Tuning a minibinder against an AbfB domain

The target is an AbfB domain-containing protein from Actinomycetes, possibly just one domain of it: MALPLWRSGAELPLDERVSFQVTSDGFTDRVLRHRESLARTDVIAGDSAQQDREDATFVVRRGLADPSCYSLEAANQPGSYLRHAGFRVRLDPDDGSELFDRDATFCAQPGASASSVRLASVNELDGNIRHFAEEVWVAVKGGGHDYDRPESYEADVSWQVVPALAP

The starting design is a helical minibinder of 77 residues: QEVTFAEFRDAALEFLETLEDAYLEHPDFFLDGRGLRFMDALRAIYSEAKETGDATEASRRLQELEEQFRRELEAAQ

Modelled complex:
């Protein structure tokens, strides 16, 4: 599979449906999904149930707080975006506030492996979207929480943008 | 007193969480952008500390910002 033509490792395909695959060794069959208003990672593939594939599909939007960055709208829940609250990544409806806009805006940076991306919070200091124990957090390498632990951090914050599981 | 960058960072992240909680609990305080200005000021302190490496000065500025926030939030109630 060729890398998207827009990619230098730092740009996402605007207004397109995508899924985000974990790049951490041993966990590459997992993808980012929402469930019960929380972001998680789960094993979901093209032959998984429709609901699971829809939950793992996001539309890449211009960042609500910064148009040079991105916000990730749930394809099956229009108007709701991935956003951090208390470091936990959630799926919440846009409430129109500037805080929400900032919480839901992530800037793409090159990940640890070729073609992967890191999703840096625009407003959480040095925070990146990280999978940890099937949960998803905005984590700061070496910060004070278990999900900030430096072991495997670079891989855990690196996501492969893949064709949407529910195109 | 000398402050390590890690100590400053942990305090800064704790204050940011305090600001986010206050935004949810006191939306009227944030209606005119006052709370967001504290968040922006915190980010500026943090960015400068990363650039200069002077976590001790950054910690002092953080403490002043925290105290100002508490006073302004109390006064707005």

The site on the target combines a helical stretch bearing E98, L99, R102 and D103 with loops at G86 and F87, from V122 to D126, and from V140 to H145, with D148 nearby. It mixes hydrophobic patches, exposed backbone and charged side chains, most of them acidic. The binder meets it with its first and third helices.

All structures and changes in binding described here are computational predictions, not experimental observations. Each mutant is built from and compared with the baseline, meaning the best design up to that point.

We begin with K50Q in the binder's third helix, and the modelled interface deteriorates sharply. In the starting design, K50 forms a salt bridge with the target's D126. Glutamine can still make hydrogen bonds, but it is shorter and uncharged, and the mutant cannot be placed on the target with confidence. Losing the lysine's pairing with D126 is a plausible cause, though there are no reliable new contacts to inspect.

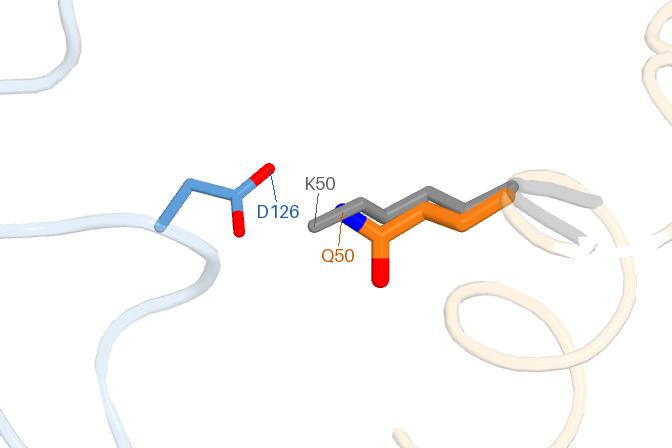
K50Q laid onto the baseline pose near the target's D126, with the old side chain in gray, the new one in orange and target residues in blue. Dashes in these pictures mark polar contacts in a single prediction; the text follows the consensus of the predictions, so the two can differ.

L36I, on the same helix, also brings a large deterioration in the modelled interface. The binder's L36 rests against the target's E98, and with isoleucine no dependable complex emerges. The two side chains are isomers, but isoleucine branches closer to the backbone and is less at home in a helix. That may matter, although one lost contact hardly explains so large an effect.

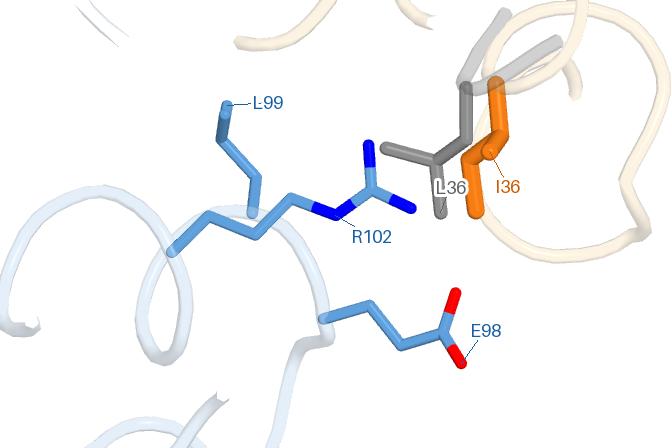
L36I laid onto the baseline pose, with the target's E98, L99 and R102.

With L13A/E20K/K50E, the modelled interface deteriorates severely and the binder's position becomes uncertain. L13, in the first helix, had covered the target's L125 and V140, a surface that alanine is too small to span. E20 had been close to the target's acidic D103 and E124, so lysine looks reasonable there, while K50E puts a negative charge opposite D126. Any benefit at position 20 could be hidden by the other two mutations.

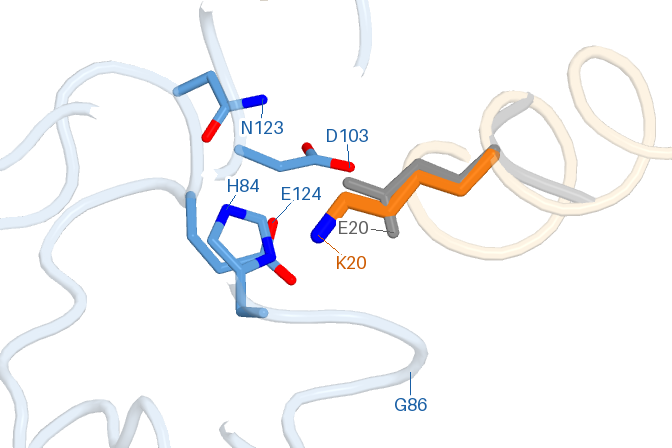
E20K laid onto the baseline pose, among the target's H84, G86, D103, N123 and E124.

Next comes L36V/D40A/K50R, for which the modelled interface deteriorates heavily, again without a trustworthy pose. Valine shortens the side chain that touched the target's E98, and alanine removes the charge that let the binder's D40 pair with the target's R102. Arginine keeps a positive charge at position 50 but changes its shape. All three lie along the third helix, and their effects cannot be separated here.

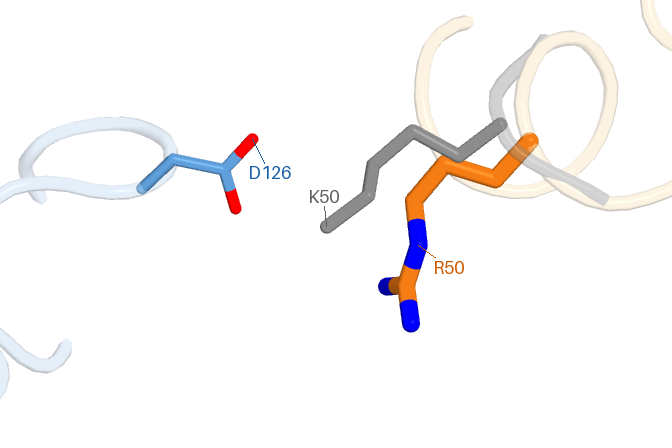
K50R laid onto the baseline pose beside the target's D126.

The single mutation L13R improves the modelled interface. Where leucine touched the target's L125 and V140, arginine lies against F87 and V140, donates a hydrogen bond to the backbone of V138 and forms a salt bridge with D148. Further along the helix, the binder's Y23 gains contact and a hydrogen bond with the target's S97. Arginine probably suits this spot because its hydrocarbon stem can cover a hydrophobic surface while its charged tip reaches polar partners beyond it. L13R joins the baseline.

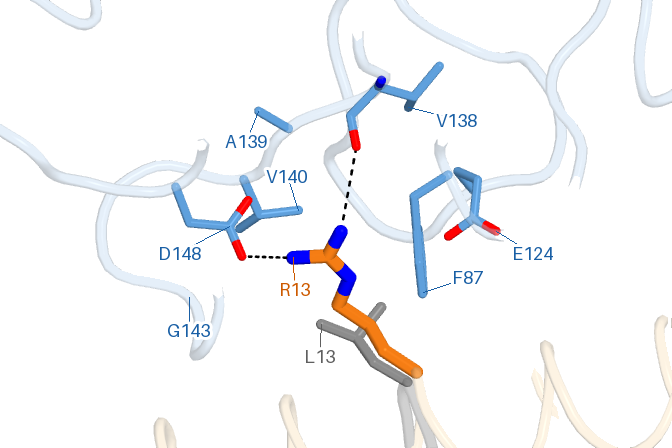
L13R with the target's F87, E124, V138, V140 and D148.

On that background, R9I/L16M/Y46F makes the modelled interface deteriorate. In the first helix, R9 had hydrogen bonded to the backbone of the target's G142; isoleucine keeps the contact with V140 and leans on G142 and G143, but its side chain cannot make that bond. Methionine at 16 touches the target's L125 where leucine touched E124. In the third helix, phenylalanine at 46 stays against L125 and D126 but lacks the hydroxyl that bonded to D126.

The binder also loses the contacts of Y23 with S97 and of L36 with E98, and its D10 comes close to the like-charged D148. A new contact between its L24 and the target's L99 does not appear to compensate. Trading hydrogen bonds for nonpolar contact may be the problem, but no single mutation can be blamed.

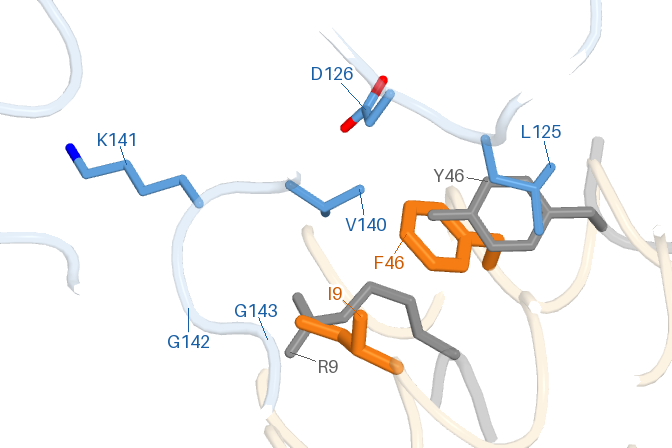
R9I and Y46F with the target's L125, D126 and V140 through G143.

For L16R/D21L/R43Q, the modelled interface improves. L16 had only rested against the target's E124, whereas arginine forms salt bridges with D103 and E124 and also lies along N123. In the third helix, R43 had been grazing the target's V122, N123 and L125, and the shorter, neutral glutamine makes a hydrogen bond to the backbone of V122. Position 21 has no consistent contact with the target as either aspartate or leucine.

Nearby, the binder's R13 gains a salt bridge with E124, and its E20 is no longer close to that residue. Its E17 picks up a hydrogen bond to the backbone of G86 but now sits near E124's negative charge. Putting arginine into an acidic patch is an appealing explanation, yet the credit belongs to the set. All three mutations are carried forward.

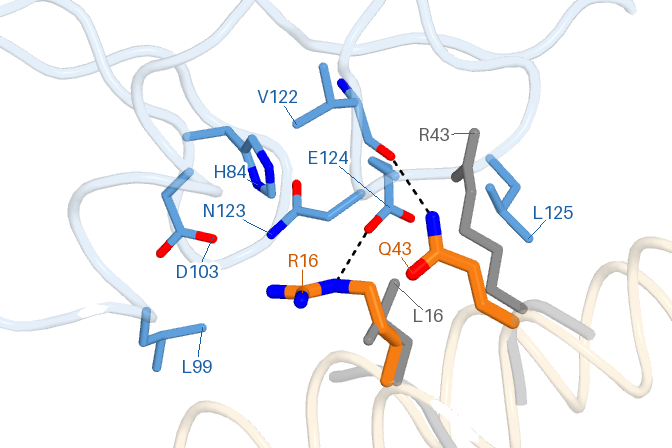
L16R and R43Q with the target's D103 and V122 through L125.

R13I/R16L/Y23L causes a steep deterioration in the modelled interface, leaving no reliable placement. The two arginines had supplied salt bridges to the target's D103, E124 and D148, while Y23 touched L99 and hydrogen bonded to S97. The hydrophobic replacements can make none of those polar interactions, which suggests that covering this surface is not enough.

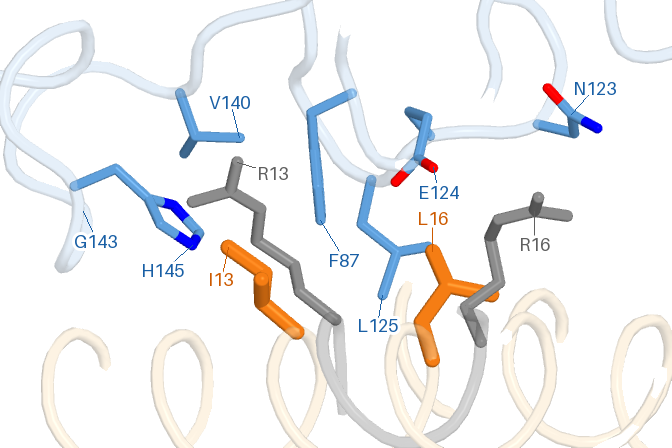
R13I and R16L with the target's F87, N123, E124, L125 and V140.

The modelled interface likewise deteriorates greatly under R13Q/E17A/Y46E, and the pose is unresolved. Glutamine lacks the charge that paired R13 with the target's E124 and D148. Alanine gives up the side chain with which E17 reached G86 and F87. At position 46, glutamate replaces the ring that lay over L125 and brings a negative charge toward D126. Any of these could contribute.

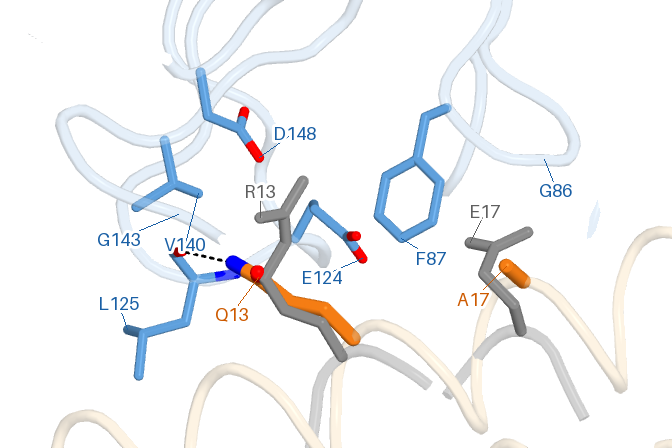
R13Q and E17A with the target's G86, F87, E124, V140 and D148.

D10E/E20N/K50H makes the modelled interface deteriorate drastically, with no convincing bound arrangement. The binder's D10 only brushed the target's G143 and G144, and glutamate keeps its charge. E20 had a salt bridge with the target's R83 and touched L99, though it was also near D103; asparagine removes both the attraction and the repulsion. Histidine at 50, shorter than lysine and mostly neutral, is probably a poor partner for D126, but it is not tested alone.

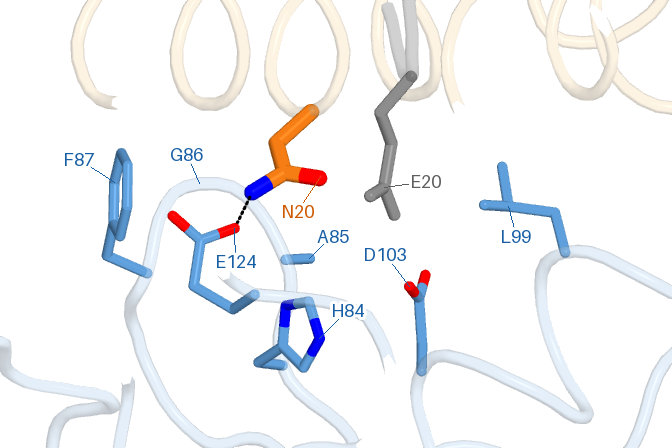
E20N with the target's H84 through F87, L99, D103 and E124.

With E20P alone, the modelled interface deteriorates. Proline escapes the repulsion from the target's D103, but loses the bridge to R83 and makes only a glancing contact with L99. The binder's R16 also stops resting against E124, and Y23 loses its hydrogen bond to S97. Proline has no backbone NH for helical hydrogen bonding, so a disturbed first helix could account for these losses on either side.

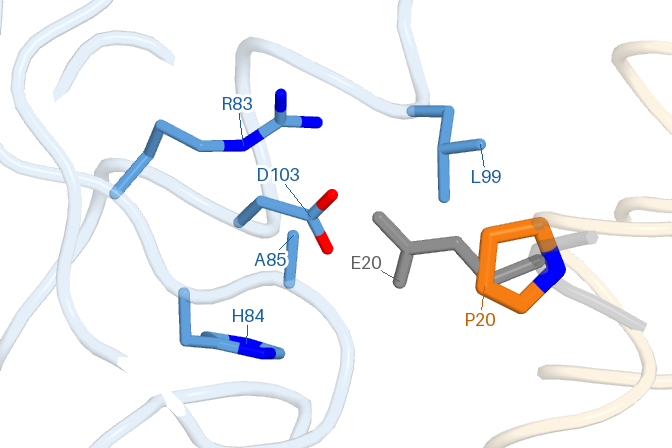
E20P with the target's R83, H84, A85, L99 and D103.

K50R, now by itself, produces a major deterioration in the modelled interface. Arginine still touches the target's D126 and still forms the salt bridge. The changes are elsewhere: the binder's R16 loses contact with N123, the hydrogen bond to G86 passes from E17 to E20, R9 gains a bond to the backbone of K141, and L36 reaches L99. These shifts do not explain the size of the drop, but positive charge at position 50 is evidently not sufficient.

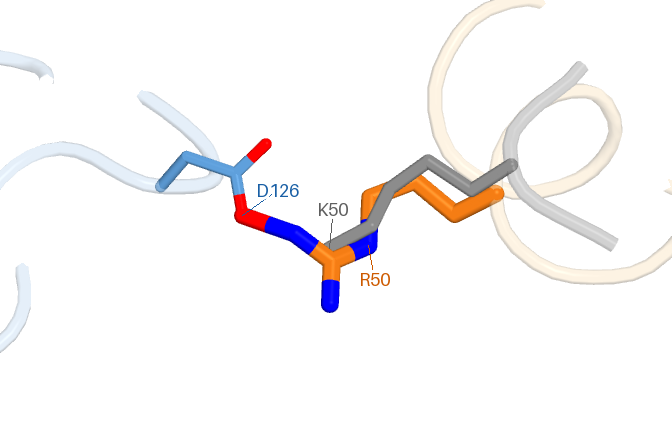
K50R beside the target's D126.

When the mutation is K50V, the modelled interface again deteriorates by a wide margin. Valine scarcely reaches the target's D126 and cannot form a salt bridge. The first helix shifts in a similar way, with R16 leaving N123 and E20 taking over the bond to G86, while D10 gains one to the backbone of G144. Since glutamine, arginine and valine each fare badly on their own, lysine's particular combination of reach, shape and charge seems to matter.

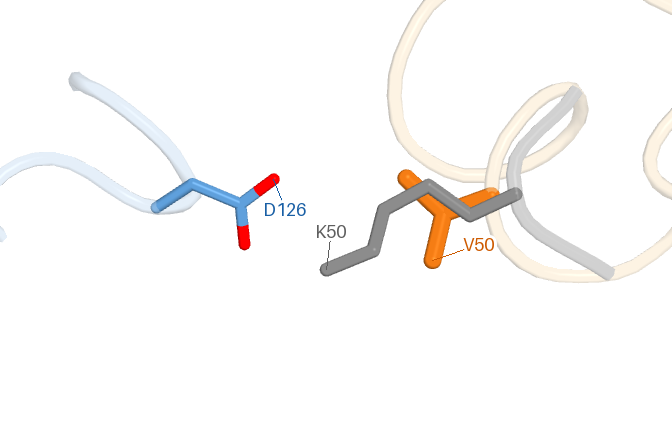
K50V beside the target's D126.

L36I returns on the current baseline, and the modelled interface deteriorates, though less than it did in the starting design. This time there is a pose to examine, and isoleucine touches the target's E98 just as leucine does. The contacts offer no explanation, but the preference for leucine holds in both backgrounds.

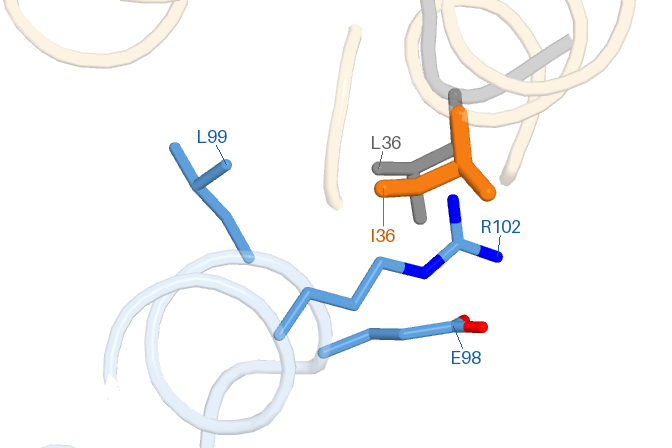
L36I with the target's E98, L99 and R102.

E17L, in the first helix, improves the modelled interface. Glutamate had touched the target's G86 and F87 and bonded to the G86 backbone, while sitting close to the like-charged E124. Leucine keeps the contact with F87 and removes that charge. The binder's E20 now bonds to G86 and rests against A85, giving up R83 and L99. The same handover of the G86 bond occurs in K50R and K50V, so the likelier benefits are reduced repulsion and a nonpolar partner for the F87 ring. E17L is kept.

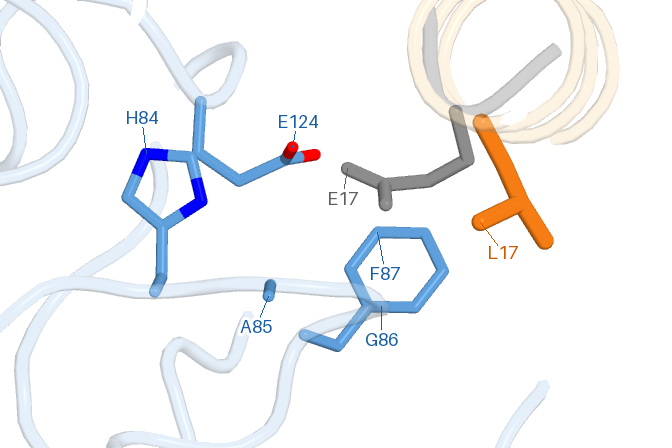
E17L with the target's H84 through F87 and E124.

The best design overall carries L13R/L16R/E17L/D21L/R43Q. Its modelled interface is greatly improved over the start, and its pose is predicted with confidence: QEVTFAEFRDAAREFRLTLELAYLEHPDFFLDGRGLRFMDALQAIYSEAKETGDATEASRRLQELEEQFRRELEAAQ

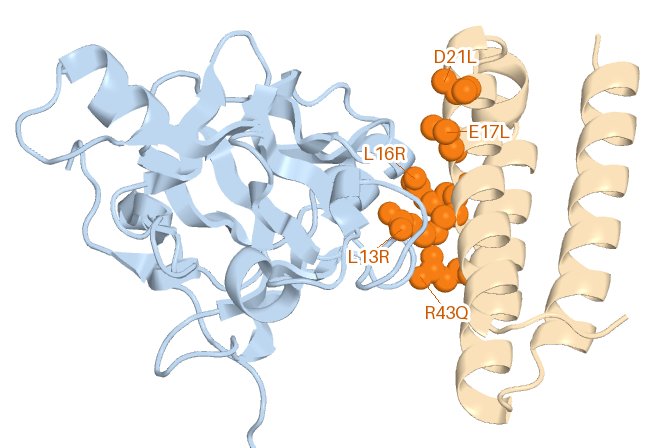
The final complex, with the target in pale blue, the binder in pale orange and the side chains that differ from the start as orange spheres.

Along the binder's first helix, the predictions favor long, positive side chains facing the target's acidic residues. Arginine at 13 covers F87, L125 and V140 while reaching E124, D148 and the V138 backbone, and arginine at 16 bridges D103 and E124. Beside them, leucine at 17 suits F87 better than glutamate does. The best design also keeps R9 and E20 bonded to the target's backbone at G142 and G86, and Y23 against L99. Of these choices, R13 and L17 have the clearest support, because each improves the modelled interface on its own.

Along the third helix, the predictions favor keeping lysine at 50 opposite the target's D126 and leucine at 36 against E98 and L99. Between them, the binder's M39 and L42 cover L99 and L125, D40 pairs with R102, Q43 bonds to the V122 backbone, and Y46 offers a ring to L125 and a hydroxyl to D126, although none of these is tested alone. The predictions argue against proline within the first helix, against stripping several polar contacts in favor of hydrophobic ones, and against assuming that a similar residue will do: both K50R and L36I keep their local contacts and still make the modelled interface deteriorate.